# Sequence changes in a nanobody modelled against a Salmonella fimbrial protein

The target was type 1 fimbrial protein from Salmonella enterica.

Target sequence: MNFDPIDKKSIIGDGDAHYVATKTMDITLSDCSGKTLQMTASNNFVVTTGAVDAFFSSGDPDHALVYRILVPRIAEITGGKSITGSGSNWIMNLDAMDPLTIKPNSDSYRIASSIALRSLGEKITNMGTTVSGGFDYTFTYQ

Starting nanobody, numbered sequentially: EVQLVESGGGVVQPGGSLRLSCVASRINFSLTTMAWYRQTPGNQRDWLATIFIRGSTNYADSVKGRFTVSRDNAKNTVYLQMNSLRPEDTALYYCRDFNNDYWGQGTLVTVSS

Predicted starting complex, target first:
Amino acid sequence: MNFDPIDKKSIIGDGDAHYVATKTMDITLSDCSGKTLQMTASNNFVVTTGAVDAFFSSGDPDHALVYRILVPRIAEITGGKSITGSGSNWIMNLDAMDPLTIKPNSDSYRIASSIALRSLGEKITNMGTTVSGGFDYTFTYQ
Amino acid sequence: EVQLVESGGGVVQPGGSLRLSCVASRINFSLTTMAWYRQTPGNQRDWLATIFIRGSTNYADSVKGRFTVSRDNAKNTVYLQMNSLRPEDTALYYCRDFNNDYWGQGTLVTVSS
Repeated sequence: MNFDPIDKKSIIGDGDAHYVATKTMDITLSDCSGKTLQMTASNNFVVTTGAVDAFFSSGDPDHALVYRILVPRIAEITGGKSITGSGSNWIMNLDAMDPLTIKPNSDSYRIASSIALRSLGEKITNMGTTVSGGFDYTFTYQ
Repeated sequence: EVQLVESGGGVVQPGGSLRLSCVASRINFSLTTMAWYRQTPGNQRDWLATIFIRGSTNYADSVKGRFTVSRDNAKNTVYLQMNSLRPEDTALYYCRDFNNDYWGQGTLVTVSS
């Protein structure tokens, strides 16, 4: 998955933390109607319990840019102890803790998730031209 | 859950100084970017200063040169040293965990003669 090129000026901003870009990443579950699933996420660089911002593992040694995973806050998707988002989304923990509960209402169920990039407002001194990272979803039937 | 507790607010004369503290719990503080904000009644919270995980800092123009943010990772504490205080610095001061989007309860600073 790749974002469109991002202007380093938009990453710098005014010094406050801010969203930079968002990209949708739909997840489709099969053979799942009437089931209850737990959904967790883990980032290959997550170091804190309850962390919703993940650092990129490559290209941003100052950790000026982070990402978070947004999942729709709807009747089929409820948070057990997941960090609650504001408004219409859950924001997932990226340390494999606090699963979301998924109760699909069809055998082909689409989760309209997205990846949001955030700047923490740090001056960009050492960021390369490319940043990269990775995360895993885990789905567990109940 | 993350807990952020500010302290050190009070009443001070113009030109005076105060040091605010924010103690964090249930986070990996050394890997958390912390910030200070303030809010006056009827207004949005204004960003003041950020201290990043490697110790670099950034300041809003309105406080640059007068306020200094620092951190003590051994104590899970971020500080705001406020010097040359002015009546317009009167506000409720909050710390914020930038990574987890948690806020403290606030500590009140009143600058009046």

All structures and outcomes were computed predictions, not measurements.

## Isoleucine in place of Phe52, aspartate in place of Phe98

Binder Phe52, in CDR2, lay against target Leu120, Gly121 and Glu122. Phe98, in CDR3, touched target Ala17 and Leu120, and its backbone hydrogen-bonded to Arg118. The mutant's predicted interface was far worse than that of the parent sequence, the best design so far. No reliable pose emerged. A charge beside nonpolar target residues may have been costly, but neither change was isolated.

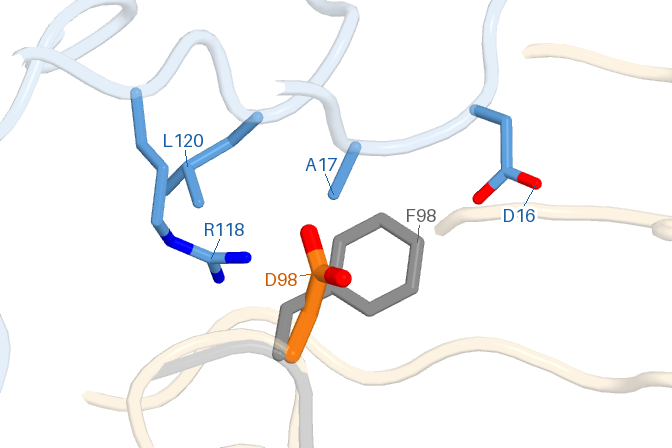
Aspartate in place of Phe98, overlaid on the parent pose near target Ala17, Arg118 and Leu120, with the old side chain gray, the new orange and target residues blue. The close-ups each come from a single predicted structure, whose polar contacts are dashed; some don't hold up in repeat predictions, and the text doesn't count them.

## Histidine in place of Asn100, glutamate in place of Asp101

In CDR3, Asn100 hydrogen-bonded to the backbone of target Ala51, and Asp101 formed a salt bridge with target Arg68. Predicted affinity was raised, and this mutant became the parent sequence. His100 bonded to the target's Thr49 backbone and rested on Gly50 and Ala51. Glu101 paired with both target Arg68 and Arg118, plausibly through its longer reach. Binder Asn99 also gained backbone hydrogen bonds with target Val52 and Asp53.

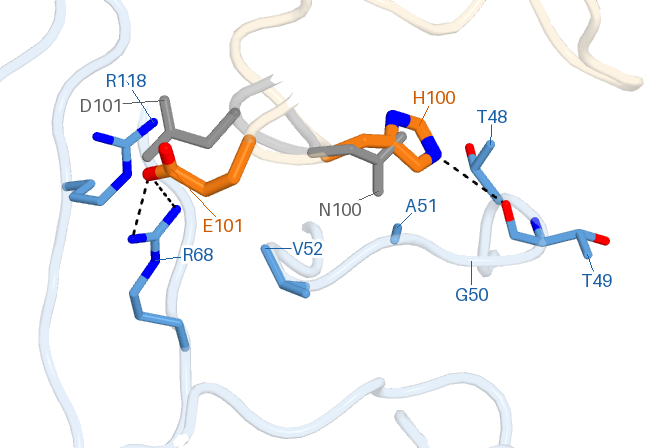
Histidine in place of Asn100 and glutamate in place of Asp101, with target Thr49, Ala51, Arg68 and Arg118.

## Arginine in place of Ser56, glutamine in place of Asn58, tyrosines in place of Asn99 and Glu101

In CDR2, Ser56 hydrogen-bonded to target Glu122, and Asn58 to the target's Gly121 backbone. Asn99 and Glu101 made the backbone bonds and salt bridges just described. Given these changes, the binder was expected to bind far worse, and it could not be placed with confidence. Removing the acidic partner of two target arginines was one possible cause.

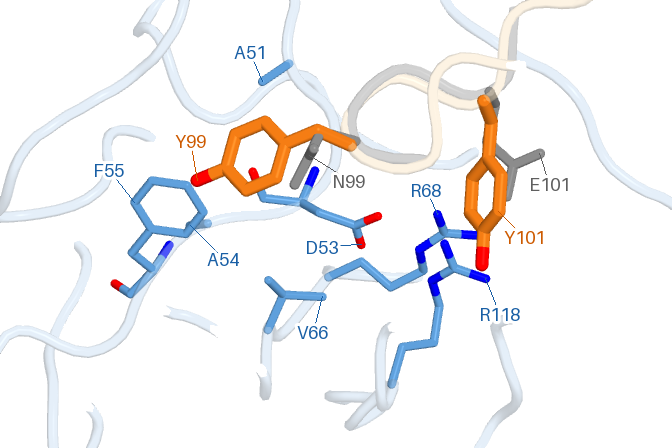
Tyrosines in place of Asn99 and Glu101, overlaid on the parent pose near target Asp53, Phe55, Arg68 and Arg118.

## Asparagine in place of His100

This change restored the original residue where His100 met the target's Thr49–Ala51 loop. The mutant was predicted to bind less readily. Asn100 only grazed the loop and lacked the Thr49 hydrogen bond. Because Glu101 remained, the comparison suggested that histidine contributed in its own right.

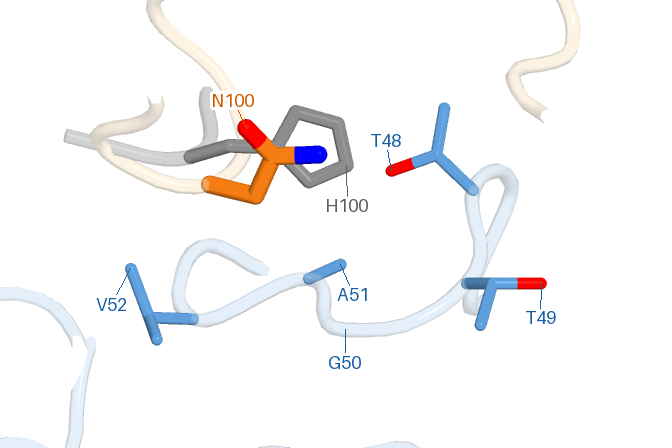
Asparagine in place of His100, beside target Thr48 through Val52.

## Glycine in place of Asn99

Asn99 paired through its backbone with target Val52 and Asp53. The computed interface was far worse than the parent's, with no dependable pose. Glycine can form the same bonds, so its flexibility may have unsettled the CDR3 shape that presented them.

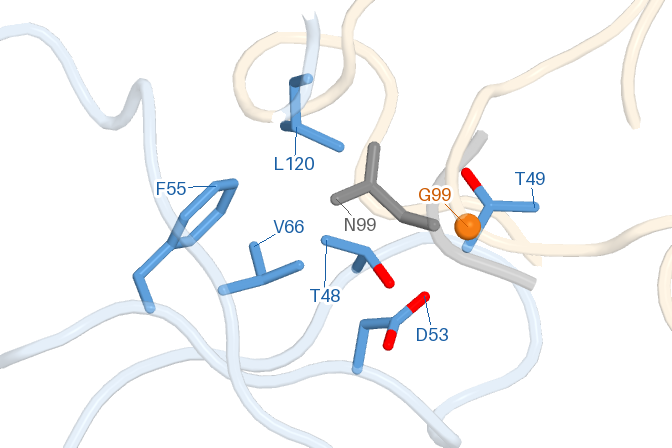
Glycine in place of Asn99, with target Asp53, Phe55 and Val66.

## Leucine in place of His100

His100 supplied both packing and a hydrogen bond to the target's Thr49 backbone. With leucine, predicted affinity was greatly lowered and the binder's position became uncertain. Leucine's side chain cannot hydrogen-bond, and asparagine had also fallen short, so this loop probably suited histidine's combination of polarity and a flat ring.

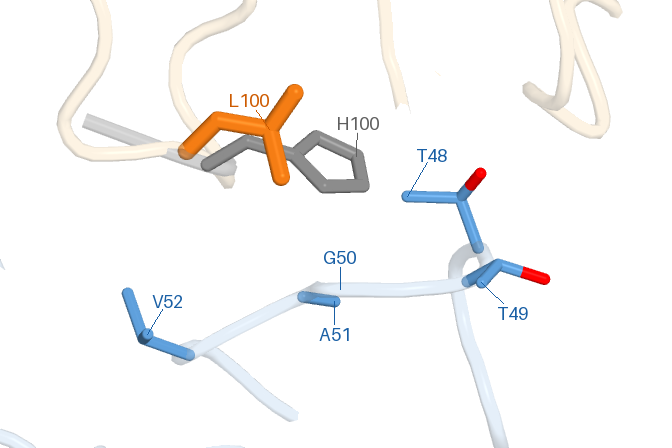
Leucine in place of His100, near target Thr49, Gly50 and Ala51.

## Glycines in place of Asn28 and Ser56

Asn28, in CDR1, brushed target Thr48, while Ser56 hydrogen-bonded to target Glu122. Given both glycines, the binder was expected to bind worse. Neither kept a consistent target contact. Binder Ile53 also lost target His63, and binder Arg54 lost its salt bridge with target Asp62, suggesting that CDR2 had loosened.

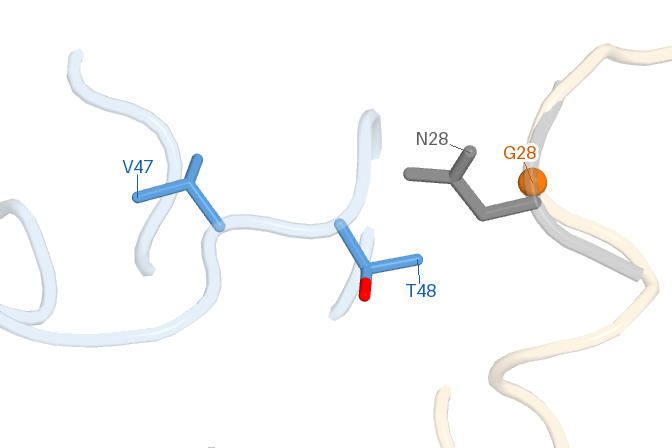
Glycine in place of Asn28, near target Val47 and Thr48.

## Isoleucine in place of Phe98

Phe98 lay against target Asp16, Ala17 and Leu120, with a backbone bond to Arg118. The mutant was predicted to bind about as readily as before and was not retained. Ile98 kept only the Leu120 contact, and binder Trp47 and Thr50 lost bonds to target Gly15. New hydrogen bonds from binder Asn58 to target Gly15 and binder Asn99 to target Asp53 may have compensated.

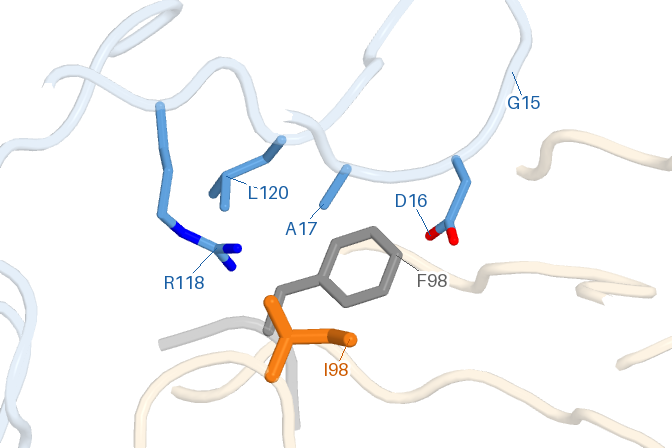
Isoleucine in place of Phe98, with target Ala17, Arg118 and Leu120.

## Leucines in place of Asn58 and His100, tyrosines in place of Phe98 and Asn99

Binder Asn58, Phe98, Asn99 and His100 hydrogen-bonded to target Gly121, Arg118, Val52 with Asp53, and Thr49, respectively. The predicted interface was worse than the parent's. Tyr98 added bonds to the target's Gly15 and Ala17 backbone, and Tyr99 packed broadly, including against target Phe55 and Val66. However, the bonds to target Gly121, Asp53 and Thr49 disappeared, as did binder Glu101's salt bridge with target Arg118. The added contacts apparently did not offset these losses.

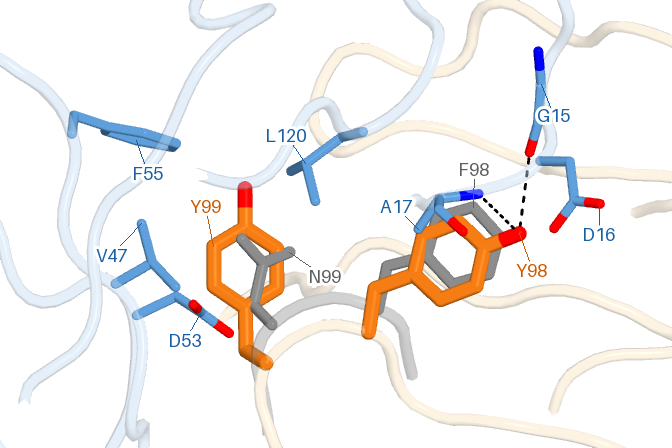
Tyrosines in place of Phe98 and Asn99, with target Gly15, Ala17, Asp53 and Phe55.

## Glutamate in place of Ile27

Ile27, in CDR1, made only glancing contact with target Thr49. With glutamate, modelled affinity was lowered. Glu27 merely skimmed target Thr48 and Thr49, so local contacts explained little. The loss of binder Glu101's salt bridge with target Arg118 hinted at an indirect effect.

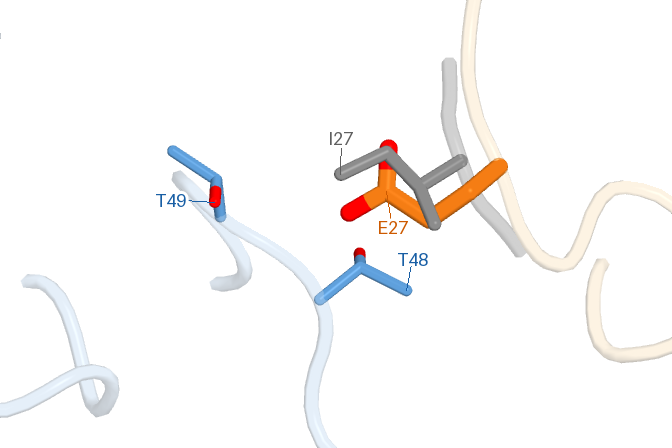
Glutamate in place of Ile27, near target Thr48 and Thr49.

## Valine in place of Leu31, threonine in place of Phe98

Leu31, in CDR1, rested on target Phe55, and Phe98 on target Asp16, Ala17 and Leu120. Given these changes, the binder was expected to bind much the same, and the parent was kept. Both smaller residues lost packing, but Thr98 formed a backbone bond to target Arg68, and binder Ile27 and Asn28 engaged target Thr48. Gains and losses may have balanced.

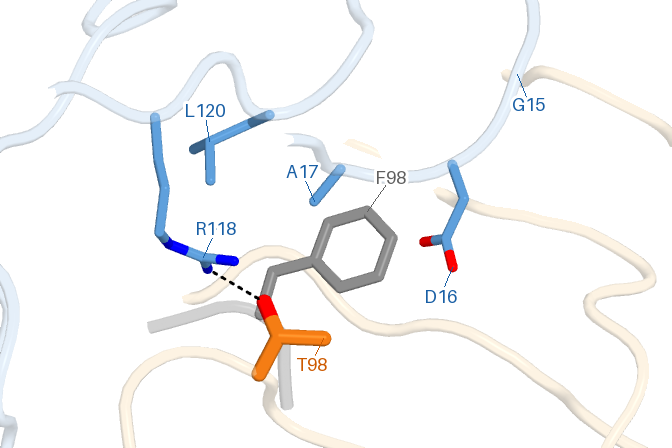
Threonine in place of Phe98, with target Ala17, Arg118 and Leu120.

## Leucine in place of Phe98

Phe98 combined ring packing against target Ala17 and Leu120 with a backbone bond to Arg118. The mutant was predicted to bind more readily and became the parent sequence. Leu98's backbone bonded to both target Arg68 and Arg118, while binder Thr33 met target Leu120. Other shifts resembled those with isoleucine. Unlike isoleucine and threonine, leucine does not branch next to the backbone, which may have let it engage both arginines.

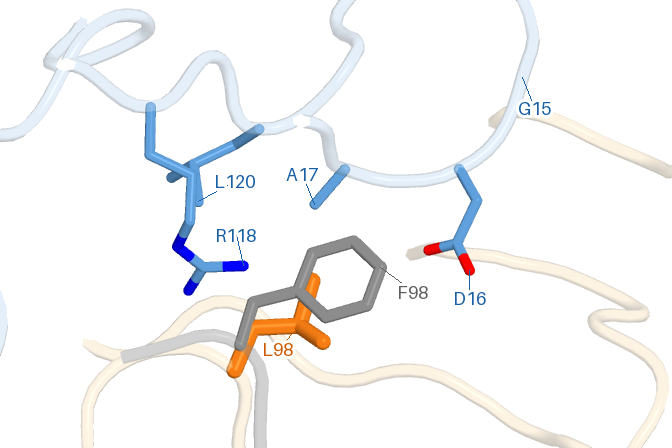
Leucine in place of Phe98, with target Ala17, Arg118 and Leu120.

## Glutamine in place of Asn28, proline in place of Thr33, leucine in place of Phe52, serine in place of Arg54

In CDR1, Asn28 grazed target Thr48 and Thr33 touched target Leu120. In CDR2, Phe52 covered target Leu120 through Glu122, and Arg54 formed a salt bridge with target Asp62. The predicted interface was better than the parent's, and all four changes were carried forward.

The longer Gln28 packed against target Thr48 and hydrogen-bonded to Thr49. Pro33 kept the Leu120 contact, Leu52 nestled among target Asp62, Ala64 and Leu120, and Ser54 hydrogen-bonded to Asp62. Binder Ser56 lost its bond to target Glu122. Both loops may have fitted more closely, although no single change could be credited.

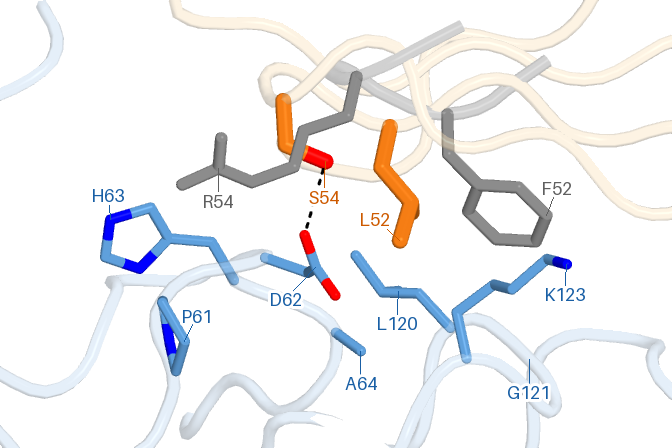
Leucine in place of Phe52 and serine in place of Arg54, with target Asp62, Ala64 and Leu120.

## Asparagines in place of Gln28 and His100, phenylalanine in place of Leu52, lysine in place of Asn58

Gln28 and His100 both hydrogen-bonded to target Thr49, Leu52 touched target Asp62, Ala64 and Leu120, and Asn58 touched target Glu122. With these changes, predicted affinity was sharply lowered. Neither new asparagine bonded to target Thr49, Phe52 returned to the target's Leu120–Glu122 stretch, and Lys58 bonded to the target's Gly13 backbone. A weaker hold on Thr49 probably contributed, consistent with the earlier single reversion of His100.

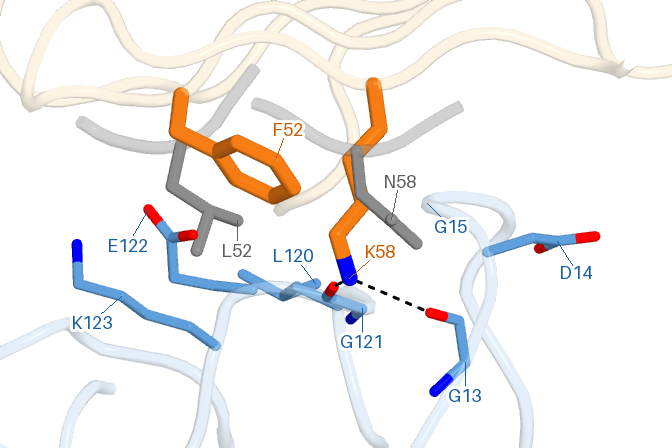
Phenylalanine in place of Leu52 and lysine in place of Asn58, with target Gly13, Leu120 and Glu122.

## Valine in place of Thr50, glycine in place of Ser54, isoleucine in place of Leu98, arginine in place of His100

Binder Thr50, in CDR2, brushed target Gly15 and Leu120. Ser54, Leu98 and His100 hydrogen-bonded to target Asp62, Arg118, and Thr49 with Ala51, respectively. Given these changes, the binder was expected to bind worse. Val50 remained marginal, Gly54 had no lasting contact, Ile98 lacked the Arg118 bond, and Arg100 bonded to target Thr49 but not Ala51. These losses may have outweighed a new salt bridge between binder Arg96 and target Asp16.

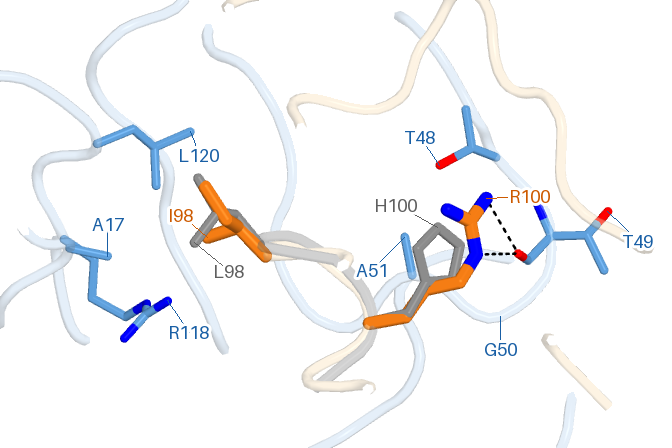
Arginine in place of His100 and isoleucine in place of Leu98, with target Thr49, Ala51, Arg118 and Leu120.

## The resulting design

The best design carried Gln28, Pro33, Leu52, Ser54, Leu98, His100 and Glu101. It was predicted to bind far better than the starting nanobody, with moderate confidence in the interface.

Final sequence: EVQLVESGGGVVQPGGSLRLSCVASRIQFSLTPMAWYRQTPGNQRDWLATILISGSTNYADSVKGRFTVSRDNAKNTVYLQMNSLRPEDTALYYCRDLNHEYWGQGTLVTVSS

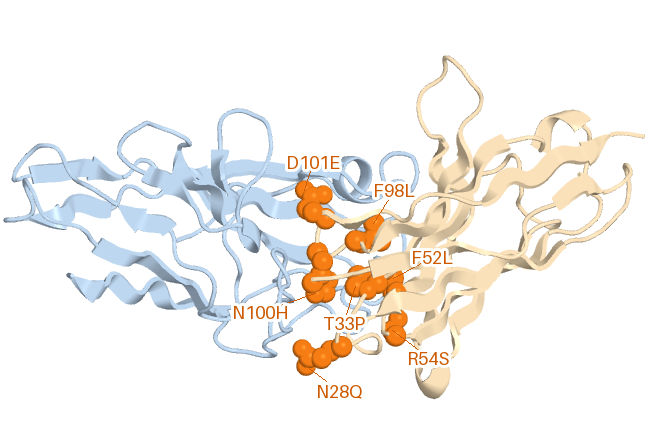
The final complex, with the target pale blue, the binder pale orange and side chains differing from the start as orange spheres.

## What the predictions favored

The clearest preferences lay in binder CDR3: leucine at 98 near target Arg118 and Leu120, asparagine at 99 pairing with the target's Val52–Asp53 backbone, and histidine at 100 against the Thr49–Ala51 loop. An acidic side chain at 101 complemented target Arg68.

Glutamine at 28 for target Thr49, nonpolar residues at 33 and 52 for target Leu120, and serine at 54 for target Asp62 were supported only as a group. Framework Tyr37 and Trp47 contacted the target around Asp16 but were never varied.

The predictions disfavored glycine at binder position 99, leucine or asparagine at 100, glutamate at 27, and paired glycines at 28 and 56. They also argued against adding bulky packing at the expense of hydrogen bonds to the target's backbone.